Nanobody designs against a Death-on-curing family protein from Thermaerobacter

Target sequence: MNLTPAQILYLHELALEFGGGTPGILDPGRIEAAIARALQTAAGQPAYPSPFQRAAACAHSLARSHPFADANKRTAFLVLGLWLAAEGYLLDPPPHEAVQAMERVATGRWNEHELAHWAERWARRRPS

Starting binder, numbered sequentially rather than by an antibody scheme: QVQLVESGGGLVQAGGSLRLSCAVSGRTFNIILMGWFRQAPGKEREFVATIVRSESFTLYADSVKGRFTISRDTAKNMVFLQMNSLKIEDTALYYCAVTRALESDDDDMIGSRGYWGQGTQVTVSS

Co-folded model of the target and the binder:
């Protein structure tokens, strides 16, 4: 599954609409780099073989590299959600968990694998 | 609370068409992602299609591209799945799902909450 830079830019516009902040793209190359990181292969093997690892690698890269003036964490979280939705999962954490996870990513306390593990814990296929 | 009601499922011959509808009600402010998933007998649930809030940004599973179209009536909080050229392998229980954003006072923070419908059965016969 592969999100496009245009889809990420649209999610950024939504993030600003809901939470406010200054519009602006500081470095559009970082958007493309985040997608490329998630889809990276070596010797025909995916660097991130699970859908959770791929979605988290992209989101982590966005939150850490700050391609936007504002709403980098919000955009990264929406990208995580959309990527997982495309893979057949609905990411459905309690709001406090989502806030805490993205703070840990933004402050460098979590790497992409820790975010992937967290996302796997809170992804739902169908609520009972 | 958000409630989802699917309709439009049924029995259809291969090659035929169906249109699924999902009516979203309750506290629907800030719905941002809407989509369809399906689960065939003996298989894991899989993604079918999603549409982002007020734009025609759509994603489709490869197995349905060119045959299925997701659309939305934003004024009525409805999402639709037009299914054309149906195949026997499209037989499944189809679920609507939505994600609503939670408003935050924090500049960089956003939460989300997801909701699922009960599903509508689509059966494709030869």
């Amino acid at each position: 599954m592969n999100l496009t830079p245009a889809q990420i830019l649209y999610l950024h516009e939504l993030a600003l609409e809901f939470g406010g902040g200054t519009p602006g793209i500081l470095d559009p190359g970082r958007i493309e780099a985040a997608i490329a990181r998630a889809l990276q292969t070596a010797a025909g093997q995916p660097a991130y073989p699970s859908p959770f690892q791929r979605a988290a690698a992209c989101a982590h890269s966005l939150a850490r590299s700050h391609p936007f003036a504002d709403a980098n964490k919000r955009t990264a979280f929406l990208v995580l959600g959309l990527w997982l939705a495309a893979e057949g999962y609905l990411l459905d954490p309690p709001p406090h968990e989502a806030v805490q996870a993205m703070e840990r990513v933004a402050t460098g306390r979590w790497n992409e694998h820790e975010l992937a593990h967290w996302a796997e814990r809170w992804a739902r296929r169908r609520p009972s | 609370q958000v409630q989802l009601v699917e309709s439009g499922g049924g029995l259809v011959q291969a090659g035929g068409s169906l249109r699924l509808s999902c009516a979203v009600s309750g506290r629907t402010f800030n719905i941002i992602l809407m989509g369809w998933f399906r689960q065939a007998p003996g298989k894991e649930r899989e993604f079918v299609a999603t549409i982002v809030r007020s734009e025609s940004f759509t994603l489709y599973a490869d197995s349905v591209k060119g045959r299925f179209t997701i659309s939305r009536d934003t004024a009525k909080n409805m999402v639709f799945l037009q299914m054309n050229s149906l195949k026997i392998e499209d037989t499944a229980l189809y679920y609507c799902a939505v994600t609503r954003a939670l408003e935050s006072d924090d500049d960089d923070m956003i939460g989300s909450r997801g909701y699922w419908g009960q599903g509508t059965q689509v059966t494709v016969s030869s």

Nothing here is measured: all structures and effects on binding are computed predictions.

Design 1. The binder changes Ile32 to Leu in CDR1 and Arg53 to Tyr in CDR2. Ile32 rests on target Phe18 and Leu78, while Arg53 meets target Leu14 and Phe18 and forms a salt bridge with Glu17. Bearing these substitutions, the binder is predicted to bind less strongly. No reliable placement emerges, though losing the charge pair is a plausible cause. The starting binder remains the running best.

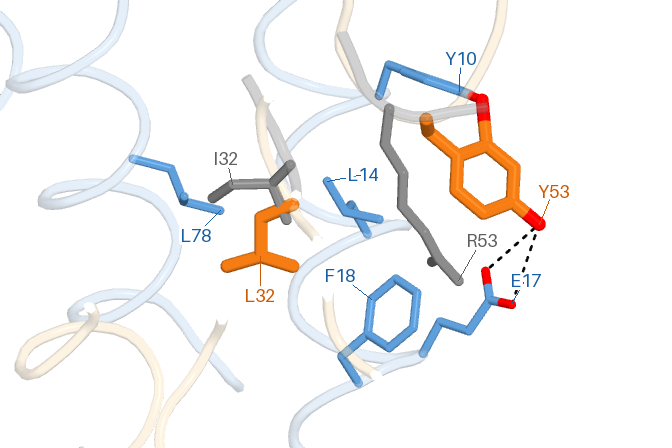
Ile32 to Leu and Arg53 to Tyr, old side chains gray and new orange, with target Tyr10, Leu14, Glu17, Phe18 and Leu78 in blue. Throughout, dashed lines are the polar contacts of just the one model drawn; only those that persist from model to model count as bonds in the text.

Design 2. CDR1 changes Phe29 to Ser and Ile32 to Tyr. Phe29 has no consistent partner, and Ile32 touches target Phe18 and Leu78. For this variant, predicted binding improves greatly, making it the running best. Tyr32 keeps the same partners, and binder Ser112 gains a hydrogen bond to the backbone of target Leu91. The ring may cover the hydrophobic patch better, but either mutation could be responsible.

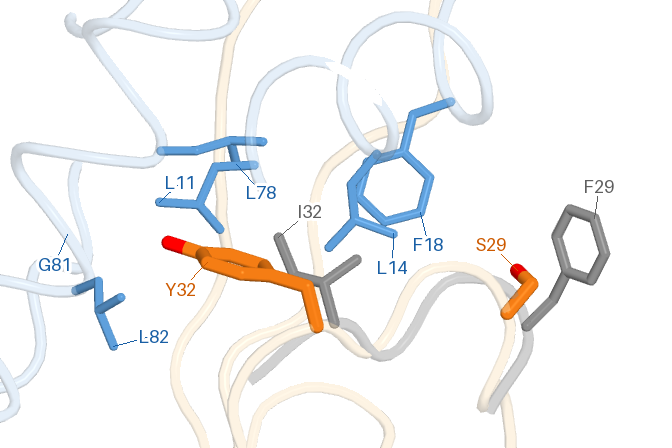
Phe29 to Ser and Ile32 to Tyr, with target Leu14, Phe18, Leu78 and Leu82.

Design 3. CDR2 changes Val52 to Phe and Arg53 to Trp. Val52 lies against target Tyr10 and Leu82; Arg53 touches target Tyr10 and Leu14 and pairs with Glu17. The variant is expected to bind far worse. Its position on the target is uncertain, but the large rings may crowd this helical surface while giving up the salt bridge.

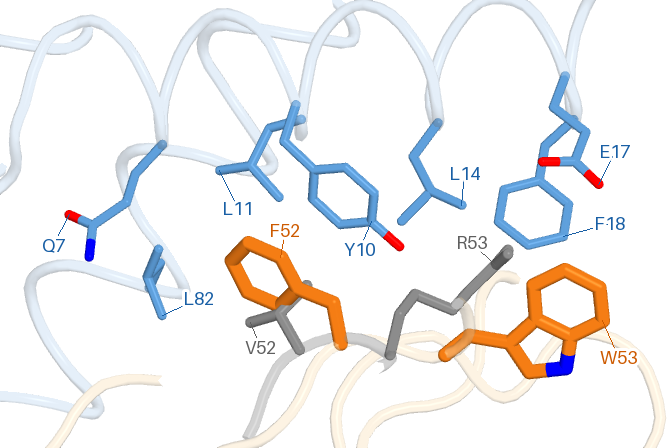
Val52 to Phe and Arg53 to Trp, with target Tyr10, Leu14, Glu17 and Leu82.

Design 4. CDR3 changes Ile110 to Leu and Tyr115 to Gln. Ile110 sits among target Lys73, Arg74, Phe77 and Met102, whereas Tyr115 only grazes target Leu90. With these tried, modelled binding drops sharply. Leu110 keeps only target Arg74 and adds Phe18, while binder Arg53, Leu59 and Ser112 lose their respective contacts with target Tyr10, Leu82 and Leu91. Leucine's different branching may unsettle the fit.

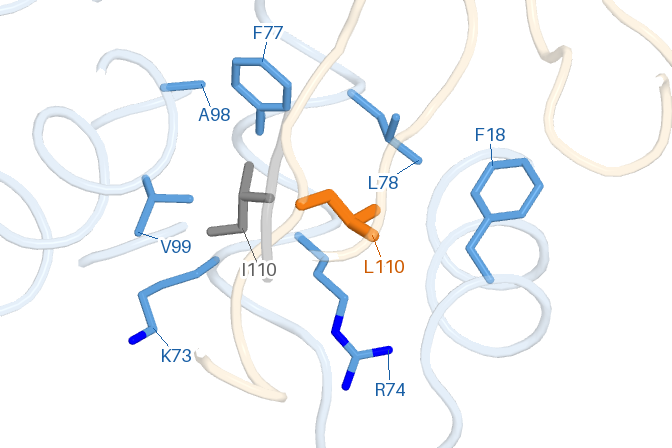
Ile110 to Leu, with target Phe18, Lys73, Arg74 and Phe77.

Design 5. The mutations are Phe57 to Trp in CDR2 and Ser112 to Arg in CDR3. Phe57 covers target Gln7, Tyr10, Leu11 and Leu82; Ser112 touches target Phe77 and hydrogen-bonds to the Leu91 backbone. With both substitutions, the binder is predicted to bind much less strongly. There is no dependable structure, though either site may lack room for a larger side chain.

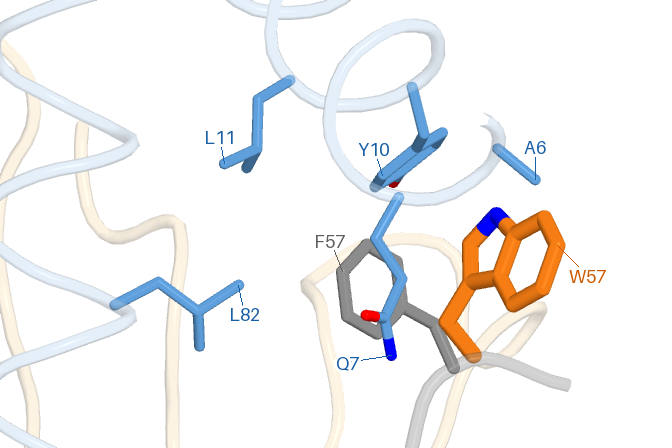
Phe57 to Trp, with target Gln7, Tyr10, Leu11 and Leu82.

Design 6. Tyr32 to Leu in CDR1 accompanies Ser104 to Asn and Ile110 to Leu in CDR3. Tyr32 contacts target Phe18 and Leu78, Ser104 brushes target Gly19, and Ile110 meets target Lys73, Arg74, Phe77 and Met102. For this variant, computed binding deteriorates severely. The new contacts are unresolved; Leu110, shared with design 4, is a suspect but is not isolated.

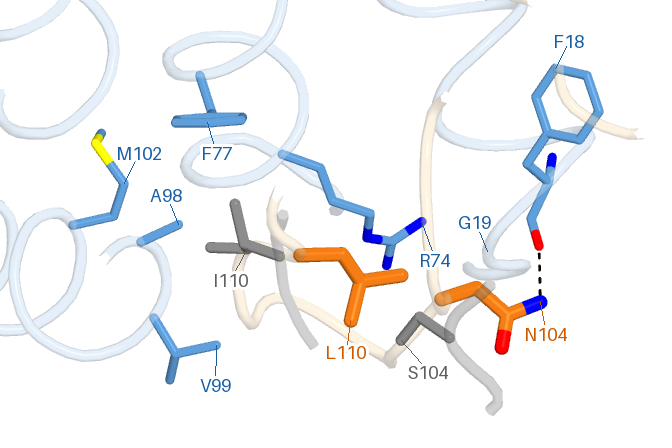
Ser104 to Asn and Ile110 to Leu, with target Gly19, Arg74, Phe77 and Met102.

Design 7. CDR3 changes Ile110 to Leu and Tyr115 to Ile. Ile110 again starts against target Lys73, Arg74, Phe77 and Met102, with Tyr115 at the edge of target Leu90. The variant is expected to bind worse. Leu110 trades those partners for target Val99, while Ile115 stays peripheral. This suggests that shape matters at binder position 110, beyond hydrophobicity alone.

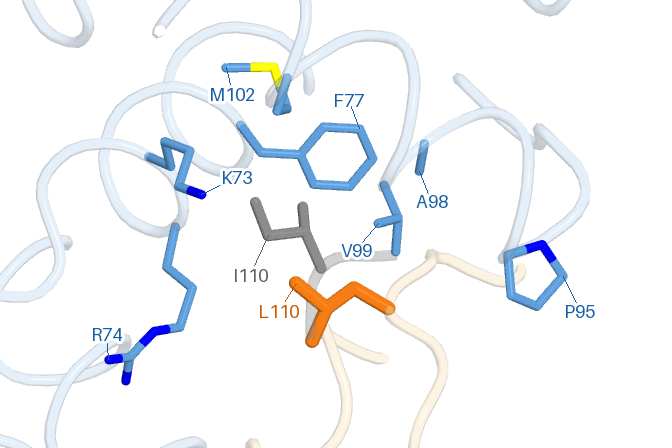
Ile110 to Leu, with target Lys73, Arg74, Phe77, Val99 and Met102.

Design 8. The mutations are Tyr32 to Ala in CDR1 and Asp108 to Leu in CDR3. Tyr32 leans on target Phe18 and Leu78; Asp108 pairs with target Lys73 but sits near the like-charged Glu103. With these tried, predicted binding falls steeply. The binder cannot be placed with confidence. Lost packing and a lost salt bridge may outweigh any relief of charge repulsion.

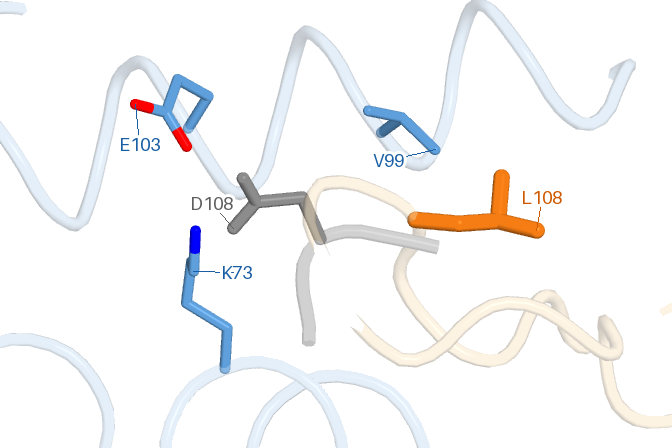
Asp108 to Leu, with target Lys73, Val99 and Glu103.

Design 9. Leu33 to Tyr in CDR1 joins Ser112 to Thr in CDR3. Leu33 touches target Leu82; Ser112 meets target Phe77 and bonds to the Leu91 backbone. Bearing these substitutions, the binder is predicted to bind more strongly and becomes the running best. Tyr33 spans target Leu82 and Ala85, and Thr112 keeps target Phe77 without the hydrogen bond. Binder Met109 gains target Lys73 and Met102, and binder Tyr95 reaches target Pro127. Broader packing may offset the lost polar contacts, which include binder Arg113's salt bridge to target Asp92.

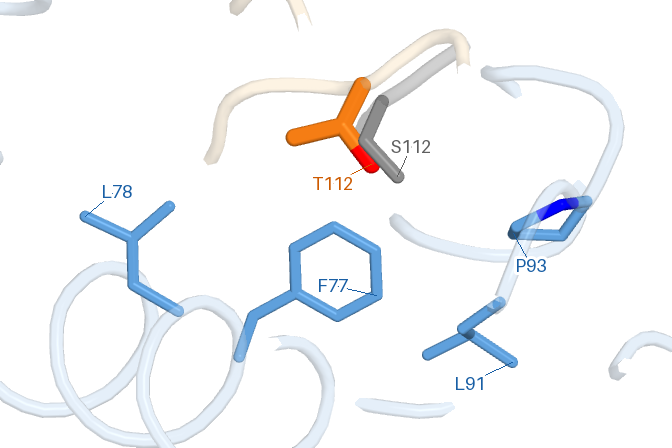
Ser112 to Thr, with target Phe77, Leu78, Leu91 and Pro93.

Design 10. CDR1 changes Tyr32 to Glu and Tyr33 to Lys. Tyr32 covers target Phe18 and Leu78, and Tyr33 covers target Leu82 and Ala85. For this variant, predicted binding deteriorates greatly. No trustworthy arrangement is found, but burying charges against these nonpolar helix residues is likely to be costly.

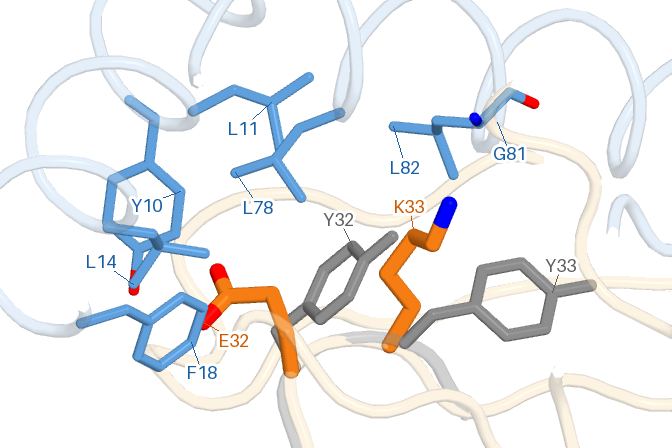
Tyr32 to Glu and Tyr33 to Lys, laid onto the earlier design's pose, with target Phe18, Leu78 and Leu82.

Design 11. CDR2 changes Phe57 to Glu and Leu59 to Gln. Both original residues touch target Leu82, and Phe57 also meets target Gln7, Tyr10 and Leu11. The variant is expected to bind much worse. Its contacts cannot be assigned, though polar side chains are presumably poor cover for the target's leucines.

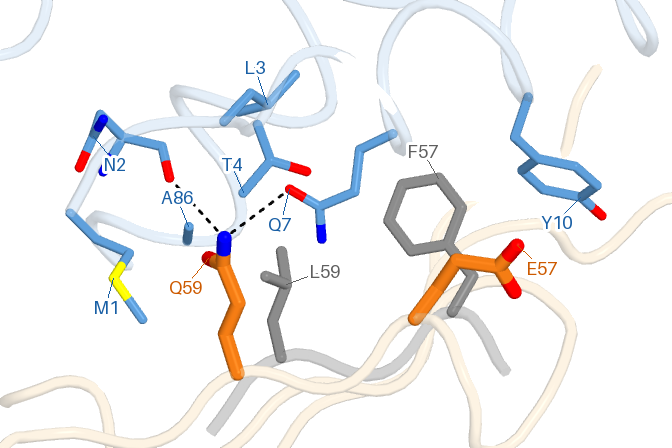
Phe57 to Glu and Leu59 to Gln, with target Met1, Gln7, Tyr10 and Ala86.

Design 12. Glu55 to Gly in CDR2 accompanies Gly111 to Val and Gly114 to Ala in CDR3. Glu55 has no lasting target contact, Gly111 skims target Phe77, and the Gly114 backbone hydrogen-bonds to target Asp92. With these tried, modelled binding drops. Val111 reaches target Pro95, and Ala114 keeps the bond while packing against target Leu90 and Asp92. Among other shifts, binder Ser54 gains a hydrogen bond to target Tyr10, while binder Arg53 and Phe57 lose target Tyr10 and Leu11 respectively. These mixed changes do not clearly explain the drop.

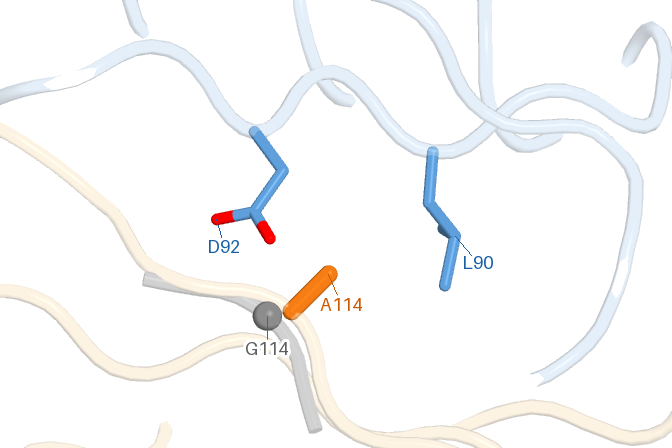
Gly114 to Ala, with target Leu90 and Asp92.

Design 13. CDR3 changes only Gly111 to Val and Gly114 to Ala, replacing the glycines beside target Phe77 and Asp92. Bearing this pair, the binder is predicted to bind more strongly and becomes the running best. Val111 again meets target Pro95 and Ala114 meets target Leu90 and Asp92, plausibly filling gaps. Binder Arg113 regains its salt bridge to target Asp92, and binder Ile110 adds target Ala15. Comparison with design 12 isolates Glu55 to Gly as unfavorable here, perhaps because glycine loosens CDR2.

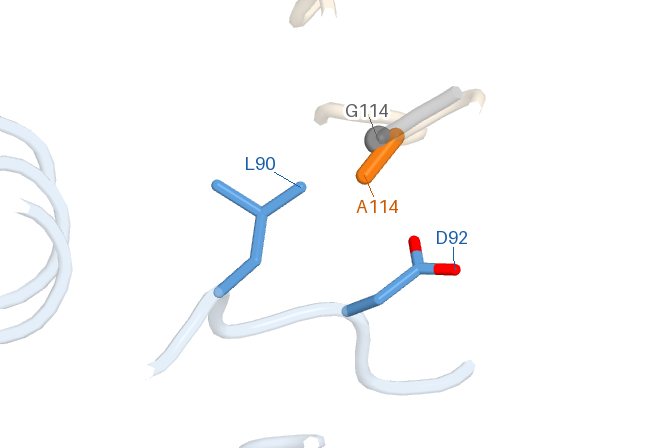
Gly114 to Ala, shown beside target Leu90 and Asp92.

Design 14. The mutations are Tyr32 to Leu in CDR1 and Asp107 to Pro in CDR3. Tyr32 now touches target Leu14, Phe18 and Leu78, while Asp107 only skirts target Gly19 and Arg74. For this variant, predicted binding persists about unchanged, so design 13 stays the running best. Leu32 keeps just target Phe18, Pro107 remains peripheral, and binder Tyr33 loses target Ala85. Leucine may supply enough hydrophobic surface without a ring.

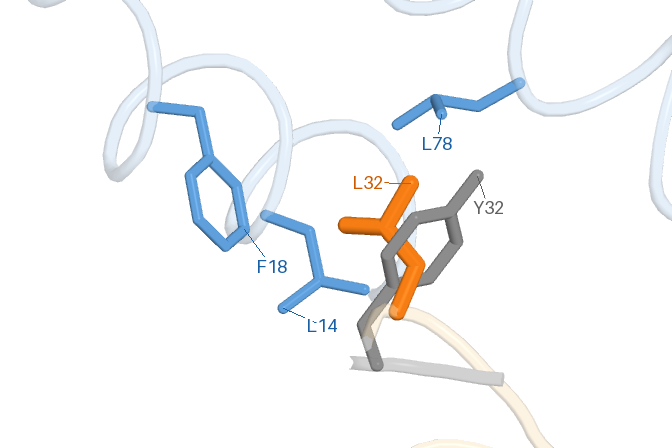
Tyr32 to Leu, with target Leu14, Phe18 and Leu78.

Design 15. Leu59 to Ser in CDR2 joins Val111 to Gly in CDR3. Leu59 rests on target Leu82 and Val111 on target Pro95. The variant is expected to bind far worse. Ser59 and Gly111 merely graze target Ala86 and Phe77, and binder Tyr32 and Arg53 lose target Phe18 and Leu14 respectively. A salt bridge from binder Asp108 to target Lys73 appears, but apparently cannot replace the hydrophobic packing.

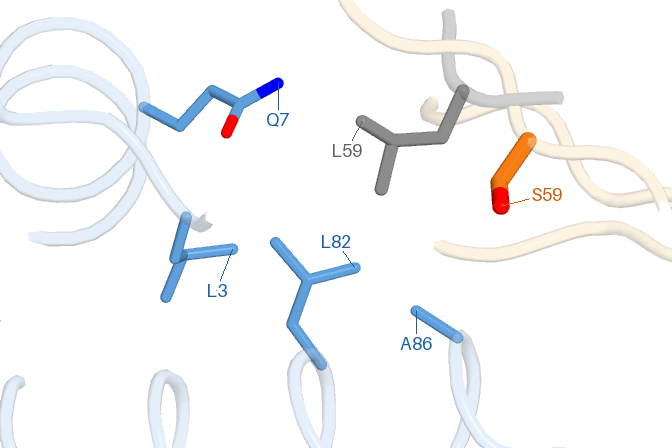
Leu59 to Ser, with target Leu3, Gln7, Leu82 and Ala86.

Design 16. Arg53 to Ser in CDR2 accompanies Ala101 to Ser and Arg113 to Thr in CDR3. Arg53 lies along target Tyr10 and Leu14 and pairs with Glu17, Ala101 touches target Phe18, and Arg113 pairs with target Asp92. With these tried, computed binding drops sharply. Ser53 touches and hydrogen-bonds to target Tyr10, Ser101 keeps target Phe18, and Thr113 hardly reaches target Asp92. The missing salt bridges are a likely cause.

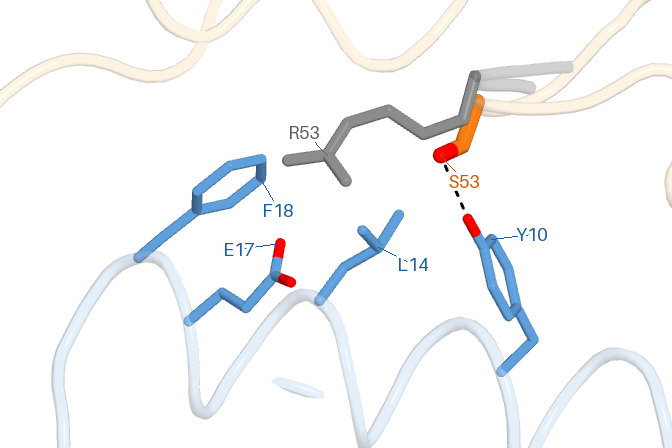
Arg53 to Ser, with target Tyr10, Leu14, Glu17 and Phe18.

Design 17. CDR1 changes Asn30 to Ser and Tyr32 to Leu, and CDR3 changes Thr99 to Val. Asn30 touches target Phe18, Tyr32 covers target Leu14, Phe18 and Leu78, and Thr99 brushes target Leu90. Bearing these substitutions, the binder is predicted to bind more strongly and becomes the running best. Leu32 holds target Leu14 and Phe18, while Ser30 and Val99 make only glancing contact. Binder Tyr33 loses target Ala85, and binder Glu44 loses its salt bridge to target Arg125. The contacts do not explain the gain.

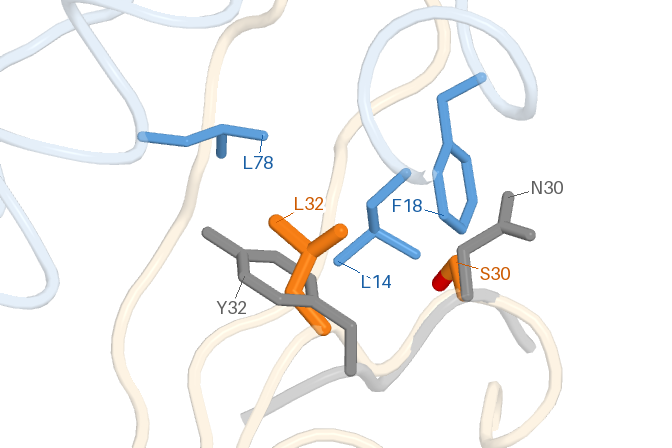
Asn30 to Ser and Tyr32 to Leu, with target Leu14, Phe18 and Leu78.

Design 17 is the best overall, with a confidently modelled interface and far better predicted binding than the start. It carries Phe29 to Ser, Asn30 to Ser, Ile32 to Leu, Leu33 to Tyr, Thr99 to Val, Gly111 to Val, Ser112 to Thr and Gly114 to Ala.

Final sequence: QVQLVESGGGLVQAGGSLRLSCAVSGRTSSILYMGWFRQAPGKEREFVATIVRSESFTLYADSVKGRFTISRDTAKNMVFLQMNSLKIEDTALYYCAVVRALESDDDDMIVTRAYWGQGTQVTVSS

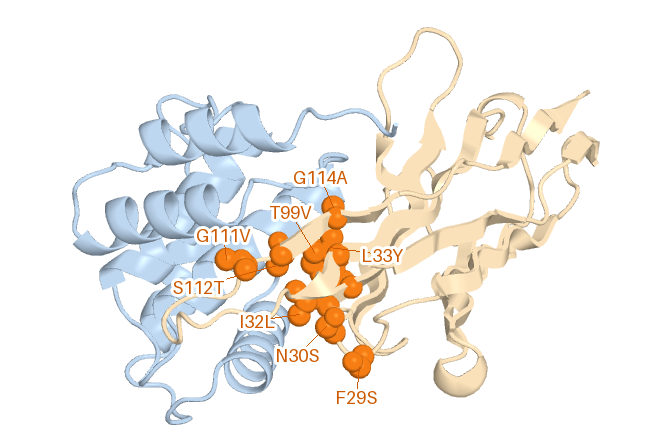
The final complex, target pale blue and binder pale orange, with side chains that differ from the start as orange spheres.

The predictions favor closely fitted hydrophobic cover over the target's helices. Binder position 32 accepts leucine or tyrosine against target Leu14 and Phe18. Binder Tyr33, Val52, Phe57 and Leu59 gather around target Leu82, with Tyr33 also hydrogen-bonding to the backbone of target Gly81. Framework Phe37, Phe47 and Trp116, never varied, extend the cover to target Ala85, Ala86 and Leu90.

In CDR3, the predictions favor isoleucine at 110 beside Met109, valine at 111 against target Pro95, and alanine at 114 against target Leu90 and Asp92. They also favor keeping binder Arg53, which both packs and pairs with target Glu17, and binder Glu55 over glycine despite its lack of steady contact.

They disfavor designs with leucine at binder position 110, charges at 32 and 33, polar residues at 57 and 59, replacement of Arg53, or substantially more bulk at 52, 57 or 112. Because these mutations come in combinations, each warning is firmer for the combination than for any single position.